Target sequence, a SnoaL-like protein from Nocardia: MGQQHMSKTSEVDEIAAASMAVVDRHIAAMSTRDIDTIAADYSEDTVIITTLAPEPLIGKAAMKAFLATLMAAGAQELDTAAAPTFTRKEAVGEYVYLAFDLGNGRTATETYHIENDRVVFETATF

Starting binder, an antibody Fv: VH: QVQLVQSGAEVKKPGASVKVSCKASGYIFTDYAINWMRQAPGQGLEWMGWINSDSGKTTYADKFQGRVTFTLDTSISTAYMELSRLRSDDTAVYYCARNYEDLPLFPFYYWGQGTLVTVSS VL: DVVMTQSPLSLPVTLGQPASISCRSSQSLEIYNIASALHWYLQKPGQSPQLLIYLTLLRKSGVPDRFSGSGSGTDFTLKISRVEAEDVGVYYCMQALSSPKTFGQGTKLEIK

The predicted pose of the binder on its target:
Amino acid sequence: MGQQHMSKTSEVDEIAAASMAVVDRHIAAMSTRDIDTIAADYSEDTVIITTLAPEPLIGKAAMKAFLATLMAAGAQELDTAAAPTFTRKEAVGEYVYLAFDLGNGRTATETYHIENDRVVFETATF
Amino acid sequence: QVQLVQSGAEVKKPGASVKVSCKASGYIFTDYAINWMRQAPGQGLEWMGWINSDSGKTTYADKFQGRVTFTLDTSISTAYMELSRLRSDDTAVYYCARNYEDLPLFPFYYWGQGTLVTVSS
Amino acid sequence: DVVMTQSPLSLPVTLGQPASISCRSSQSLEIYNIASALHWYLQKPGQSPQLLIYLTLLRKSGVPDRFSGSGSGTDFTLKISRVEAEDVGVYYCMQALSSPKTFGQGTKLEIK
């Protein structure tokens, strides 16, 4: 009874820690401003739904093209050297939630779904 | 449903001005830029410029600089294009279209239905 | 200004056959060697232009997979693997890298 309960709780905690580790790596990758490094954290068939894009980004190729256009347009505030201060940074199993202030009175939120050490789904509101 | 609904056809004499409206619905107007294009009869598309619907900042193609003015009325989600000192070669269908303000390199996903402006003596 | 040159300008095609439209720019449209700011539109008779392919390679949601884009730098191609009656109209490429944004002359696709 107690071992089965602790095993399930310990397994969820281990999955959450692994999920957070992927997102921590991804936050560091964003600082490189290297699109291939950033994209390495995503699965080939990833799906991204974000307020910054006019429709869902389906697949790594679409995500890379989208990032390229943002960087070319001078969206420097999204990947500035001044890392955002997270107001929330939480993991539950395979899901990671981030919240931070954009500095313009708006709060950004991001939710990641991690499978096999990769982002398979992301939603982001800016 | 995103919609861009333009004002009706206009007939003008050379030397006059025309003001075409583009009323937006189905989205947050200040998150997107409005671009203006025209298409002379039997011809291709020509980009005239754009207006940032948040700041009101404009960019005009050099060909139209000094003759075209883009304006906004954000209270009714409407953009305007005014073309002055009209000539017969300004006869065209005028289109509005939007793209995200943060994605100027992206395409125009939504277009108005077009407004025919005829300039004849 | 970036000049966009399309060929052919007139493209009669038999139903079910492939079609290919070329677009060439006077300057490179590359973004970080990842994508090109080159978009394709179809203007069906009596209609406003509608988006087909963006950033050279990506199909807009709802566009059939018989449409594909390719190319990089200054040379771009739109292909239709099997032309259908609904594909009739004028195809335009547009570059969005530099101001002013510029269109090709258009390619009129007709069923012969």

The site was a largely nonpolar helical surface, made up of Ile35 and most residues from Ala61 to Ala73, beside a loop carrying Leu52, Pro54 and Glu55. Binder residues are prefixed H: (heavy) or L: (light), target residues have no prefix, and numbering is sequential along each chain.

Nothing here was measured; all structures and outcomes were predicted. Each mutant was built on the best design so far, called the parent sequence. The starting binder could not be placed reliably on the target.

## Mutant 1: H:L103S

H:Leu103 in CDR-H3, whose contacts were unknown, became serine. The mutant was predicted to underperform the parent sequence and was dropped. Its placement was also uncertain, so no contact explained the result.

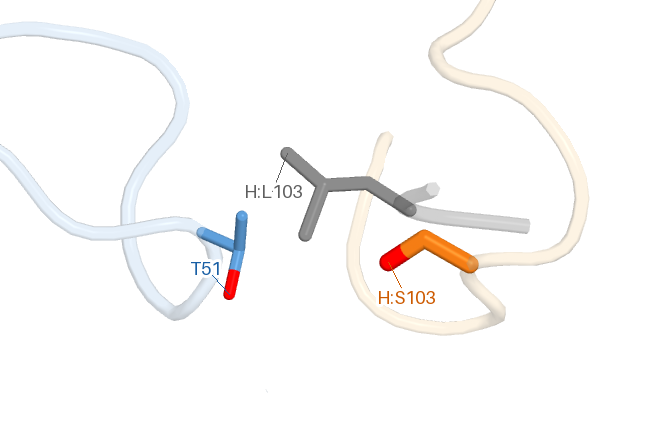
H:L103S near Thr51, with the old binder laid onto the new pose (old side chain gray, new orange, target residues blue). Dashes in these pictures mark polar contacts in a single prediction; some don't hold up in repeat predictions, and the text doesn't count them.

## Mutant 2: H:L103Q

The same leucine became glutamine. Recognition of the target was expected to deteriorate, and leucine stayed. No reliable pose emerged, but two unfavorable polar substitutions suggested a preference for a nonpolar side chain.

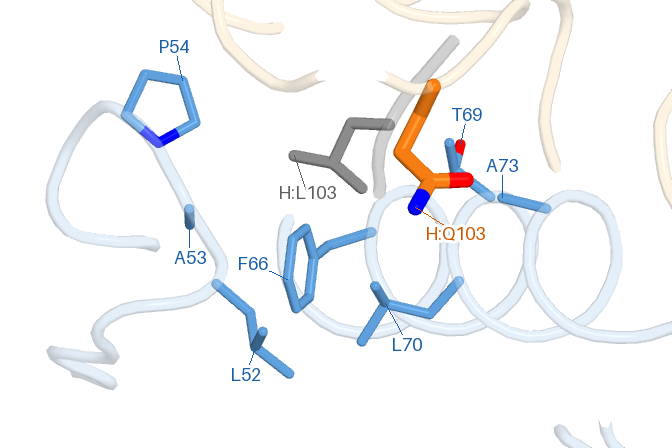
H:L103Q with Pro54, Phe66, Leu70 and neighboring target residues.

## Mutant 3: L:I34V

L:Ile34 in CDR-L1, also without assignable contacts, was shortened to valine. The predicted effect on affinity was beneficial, and the substitution was kept. The binder now took a defined pose, with L:Val34 against Ile35. The smaller side chain may have fitted where isoleucine was crowded.

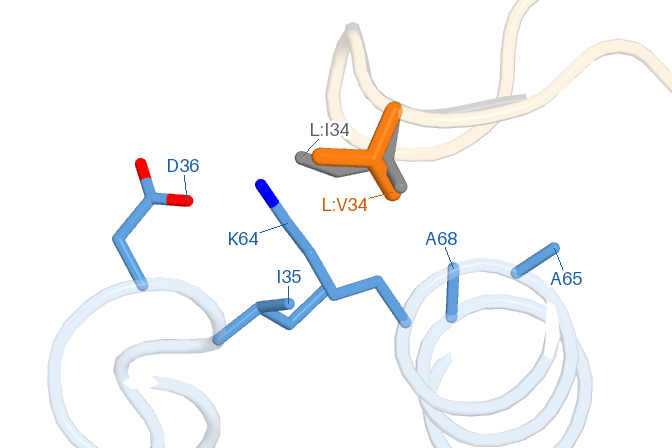
L:I34V with Ile35, Lys64 and Ala68.

## Mutant 4: H:F106T and L:K101P

Threonine replaced H:Phe106, a CDR-H3 residue lying against Pro54, Phe66 and Thr69, and proline replaced L:Lys101 in CDR-L3, which had no lasting contact. Computed affinity sank far below that of the parent sequence, and both were discarded. The pose became uncertain. Lost ring packing was a plausible cause, although proline could also have distorted its loop.

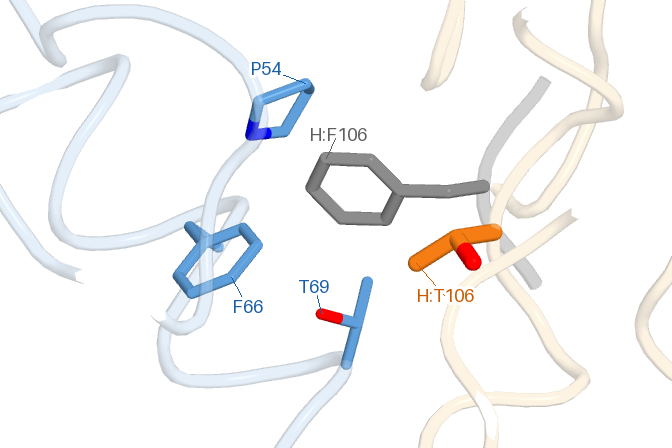
H:F106T with Pro54, Phe66 and Thr69.

## Mutant 5: L:L57F

L:Leu57 in CDR-L2 made no consistent contact and was changed to phenylalanine. This yielded a tighter predicted binder, which became the parent sequence. The ring rested on Ala61, and L:Val34 gained contact with Lys64. The larger side chain probably bridged a gap to the helix.

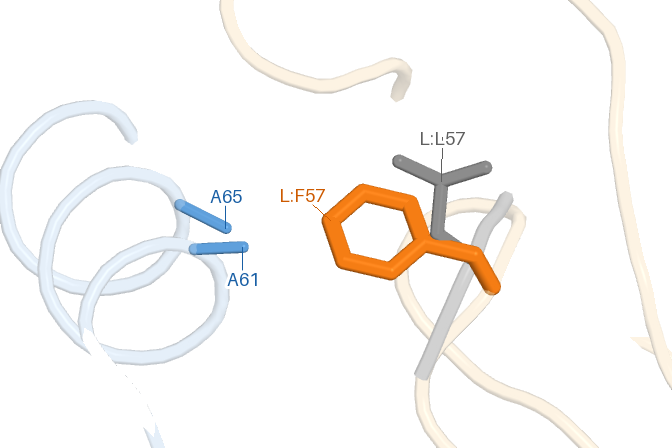
L:L57F with Ala61 and Ala65.

## Mutant 6: H:E101L

H:Glu101 in CDR-H3, which did not steadily touch the target, became leucine. The mutant roughly matched the parent sequence in prediction and was not adopted. Leucine found no partner either, which may be why removing the charge mattered little.

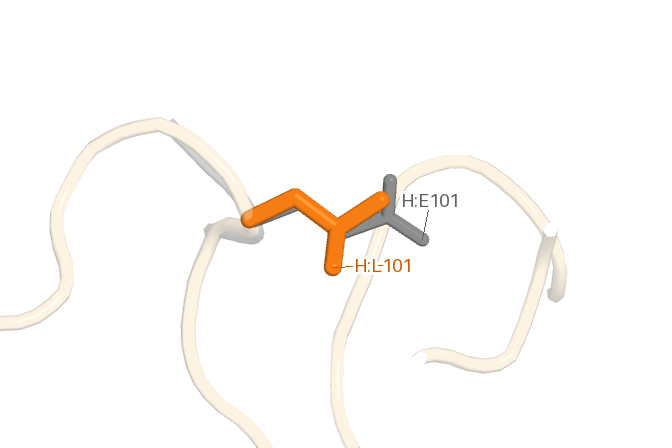
H:E101L, with no target residue close enough to draw.

## Mutant 7: L:Y54D

The framework residue L:Tyr54, hydrogen-bonded to Glu55, became aspartate. Recognition was expected to deteriorate sharply, so tyrosine stayed. Aspartate made no stable contact and H:Tyr109 also lost its hydrogen bond to Glu55, although H:Tyr100 gained one to the Ala53 backbone. The added negative charge probably repelled Glu55, and the missing ring may have left neighbors unsupported.

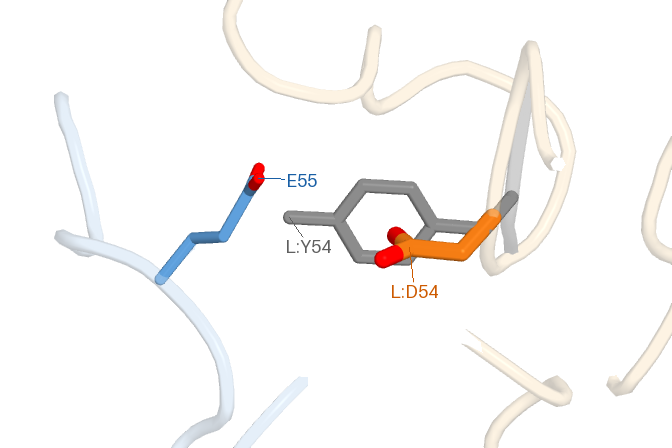
L:Y54D with Glu55.

## Mutant 8: H:Y100F and H:F106Q

In CDR-H3, H:Tyr100, which touched Leu52 and Ala53, became phenylalanine, while H:Phe106, on Pro54, Phe66 and Thr69, became glutamine. The modelled effect on affinity was strongly detrimental, and the pair was rejected. The binder could no longer be placed reliably. A polar amide probably suited the Phe66 patch poorly, but the lost tyrosine hydroxyl could also have contributed.

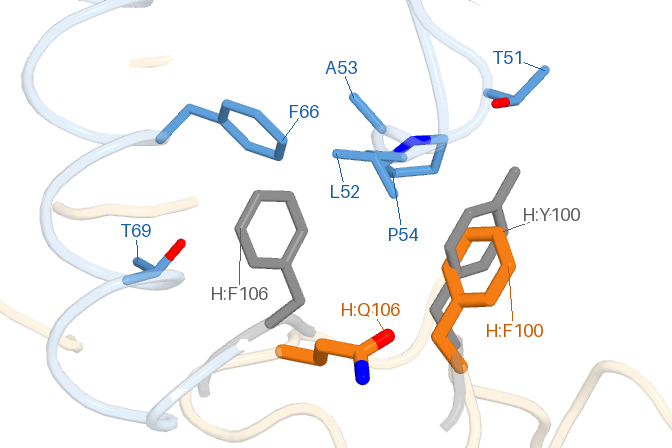
H:Y100F and H:F106Q laid onto the parent's pose, with Leu52, Ala53, Pro54, Phe66 and Thr69.

## Mutant 9: L:I31Y

L:Ile31 in CDR-L1 sat against Ala68 and was changed to tyrosine. Predicted affinity fell far below that of the parent sequence, which was retained. No clear pose remained. Alanine lets a partner approach a helix closely, so there may have been no room for a ring.

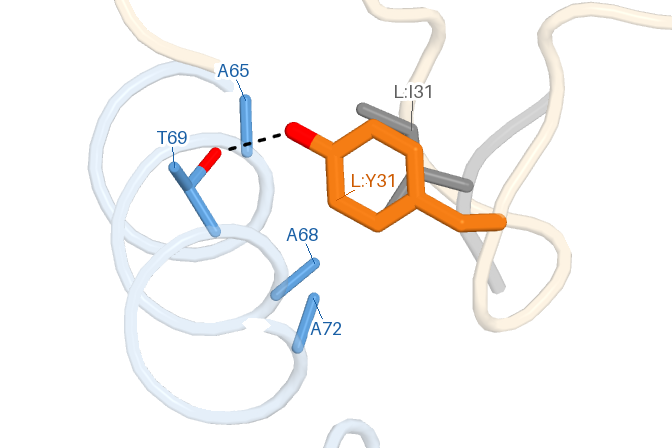
L:I31Y with Ala65, Ala68, Thr69 and Ala72.

## Mutant 10: H:Y100L and H:F106S

Leucine replaced H:Tyr100, beside Leu52 and Ala53, and serine replaced H:Phe106, beside Pro54, Phe66 and Thr69. The pair yielded a looser predicted binder and was dropped. H:Leu100 touched Pro54, but serine made no regular contact. H:Pro104 left Ala73 and H:Tyr109 left Glu55, while L:Phe57 gained Ala65 and L:Ser61 gained Glu55. The new light-chain contacts apparently did not make up for those CDR-H3 had lost.

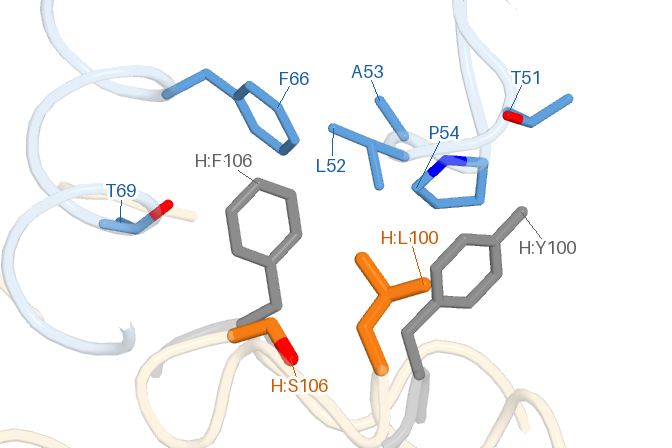
H:Y100L and H:F106S with Leu52, Pro54, Phe66 and Thr69.

## Mutant 11: L:Y32W and L:F57Y

L:Tyr32 in CDR-L1, nestled among Ile35, Ala68, Met71 and Ala72, became tryptophan, and L:Phe57, on Ala61, became tyrosine. The mutant was predicted to underperform the parent sequence by a wide margin and was set aside. Its pose was unresolved. Either the bulkier indole or a hydroxyl near Ala61 could have been responsible.

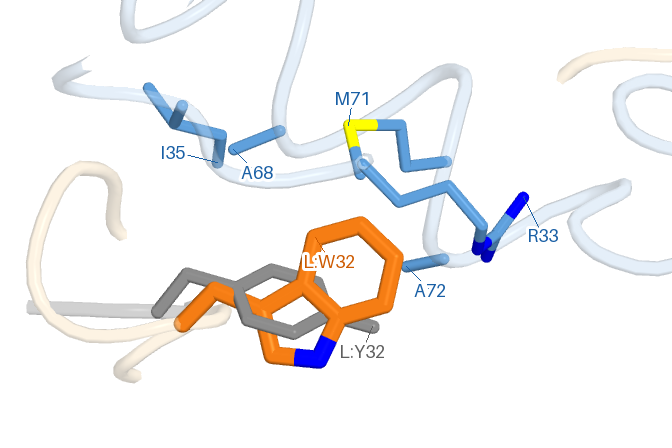
L:Y32W with Arg33, Ile35, Ala68, Met71 and Ala72.

## Mutant 12: H:L103S

Serine was tried again at H:Leu103, which in the current parent sequence lay against Phe66 and Leu70. Modelled recognition deteriorated greatly, and leucine was kept. The defined pose disappeared, probably because serine was too small and polar to cover these hydrophobic residues.

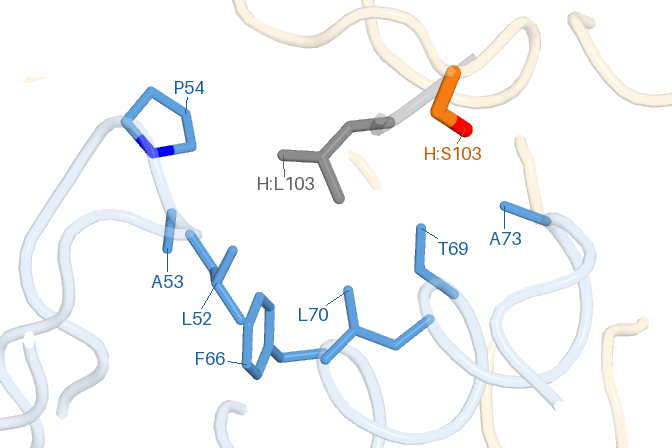
H:L103S with Pro54, Phe66, Thr69 and Leu70.

## Mutant 13: L:Y32W

Tryptophan replaced L:Tyr32, the partner of Ile35, Ala68, Met71 and Ala72, this time as the only substitution. The predicted effect on affinity was severely detrimental, and tyrosine stayed. Placement again became unreliable. Tryptophan alone was thus enough for a loss like that of mutant 11, probably through crowding, and the effect of L:F57Y remained unknown.

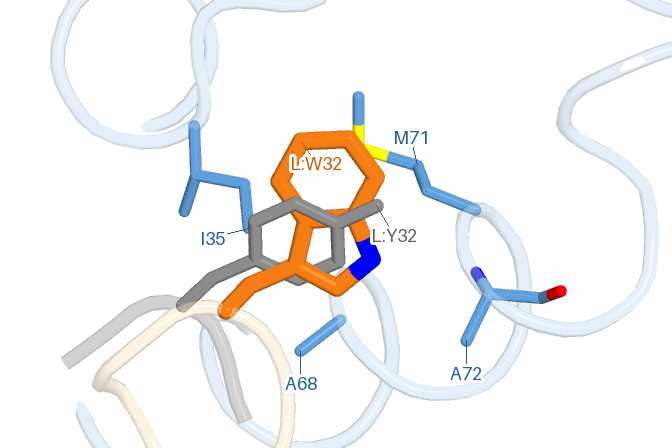
L:Y32W with Ile35, Ala68, Met71 and Ala72.

## Mutant 14: L:Y32I

The same tyrosine, with the same partners, became isoleucine. Computed affinity sank below that of the parent sequence, and the mutant was dropped. Isoleucine held Ile35, Ala68 and Met71 but lost Ala72. It seemed to fit more easily than tryptophan while lacking the reach of tyrosine.

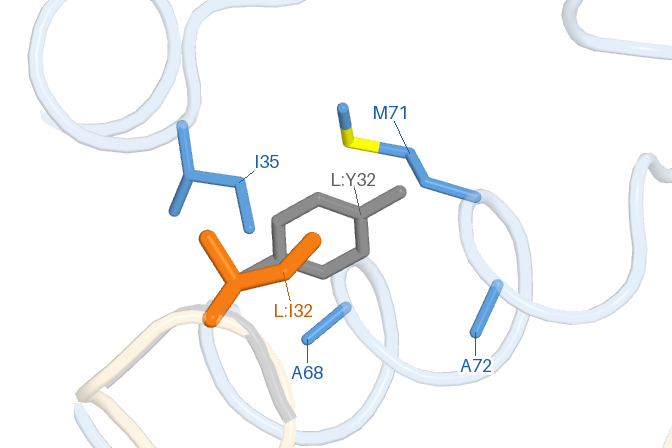
L:Y32I with Ile35, Ala68, Met71 and Ala72.

## Mutant 15: H:Y100E and H:F106P

H:Tyr100, on Leu52 and Ala53, became glutamate, and H:Phe106, on Pro54, Phe66 and Thr69, became proline. This yielded a much looser predicted binder, which was rejected. No dependable pose was found. Losing both rings, placing a charge by nonpolar residues and constraining the backbone could each have played a part.

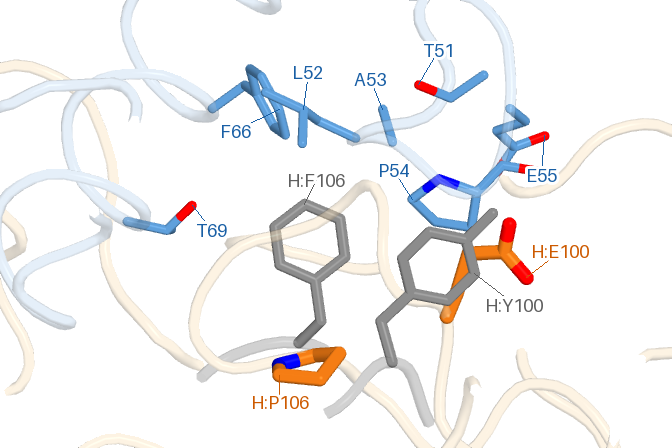
H:Y100E and H:F106P laid onto the parent's pose, with Leu52, Pro54, Glu55, Phe66 and Thr69.

## Mutant 16: H:A33G and H:E101L

H:Ala33 in CDR-H1 became glycine and H:Glu101 became leucine; neither had been in steady contact with the target. The mutant was predicted to outperform the parent sequence, and both substitutions were kept. Neither new residue engaged the target, but H:Leu103 gained Pro54, while H:Tyr100 left Leu52 and L:Tyr54 lost its hydrogen bond to Glu55. Since H:E101L alone had been about neutral, glycine probably let CDR-H3 settle differently, by itself or together with the leucine.

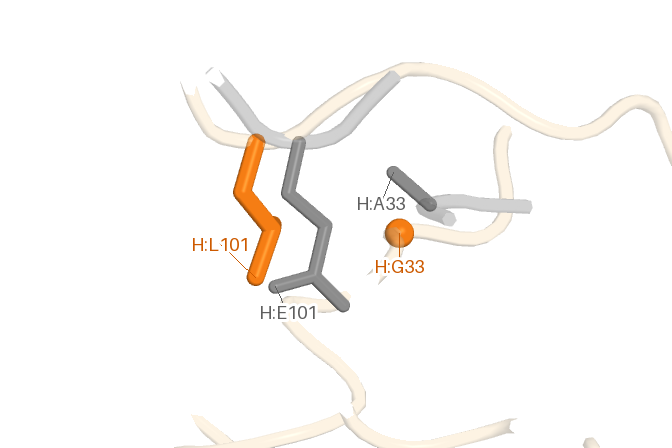
H:A33G and H:E101L, with no target residue close enough to draw.

## Mutant 17: L:Y32A and L:Y54R

Alanine replaced L:Tyr32, still among Ile35, Ala68, Met71 and Ala72, and arginine replaced L:Tyr54, which now only grazed Glu55. Recognition was expected to deteriorate steeply, and neither was kept. Arginine formed a salt bridge with Glu55, but alanine merely brushed Ile35 and Ala68. The lost packing probably outweighed any benefit of the charge pair, though neither substitution was tested alone.

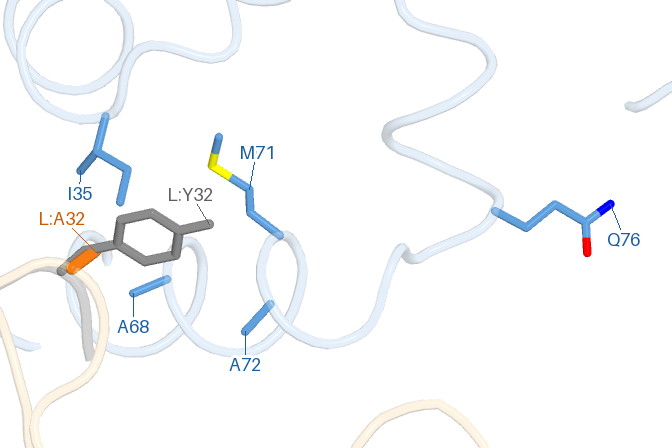
L:Y32A with Ile35, Ala68, Met71, Ala72 and Gln76.

## Best design and target preferences

Mutant 16 was the best overall, carrying L:I34V, L:L57F, H:A33G and H:E101L. It was predicted to be far better than the start, with moderate confidence in its interface.

Final sequence: VH: QVQLVQSGAEVKKPGASVKVSCKASGYIFTDYGINWMRQAPGQGLEWMGWINSDSGKTTYADKFQGRVTFTLDTSISTAYMELSRLRSDDTAVYYCARNYLDLPLFPFYYWGQGTLVTVSS VL: DVVMTQSPLSLPVTLGQPASISCRSSQSLEIYNVASALHWYLQKPGQSPQLLIYLTFLRKSGVPDRFSGSGSGTDFTLKISRVEAEDVGVYYCMQALSSPKTFGQGTKLEIK

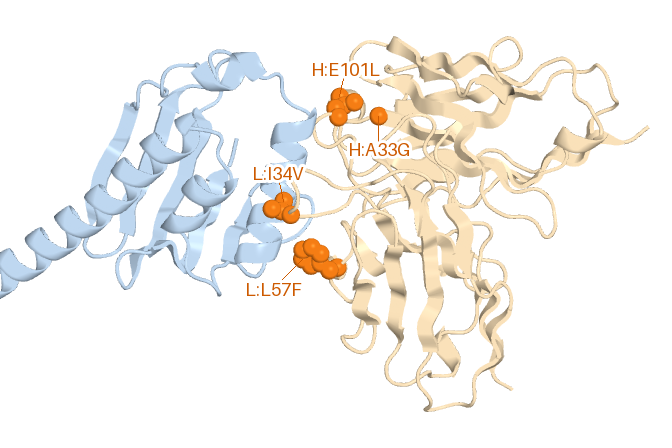
The final complex, with the target pale blue, the binder pale orange and side chains that differ from the start as orange spheres.

The predictions favored closely fitted nonpolar packing. In CDR-H3, this meant leucine at H:103 over Pro54, Phe66 and Leu70, and phenylalanine at H:106 over Pro54, Phe66 and Thr69. H:Tyr100 and H:Tyr109 also met Pro54, and H:Pro104 met Ala73. The case for rings at H:100 and H:106 rested only on double mutants.

On the light chain, the predictions favored side chains sized to the helical surface: isoleucine at L:31, tyrosine at L:32, valine at L:34 and phenylalanine at L:57. L:Ala35, L:Leu55 and L:Leu58 completed the packing, and L:Ser61 made a backbone hydrogen bond with Glu55. Away from the contacts, glycine at H:33 was favored in combination with leucine at H:101.

The predictions argued against polar residues at H:103, an acid at L:54 near Glu55, larger side chains at L:31 or L:32, and a shorter one at L:32.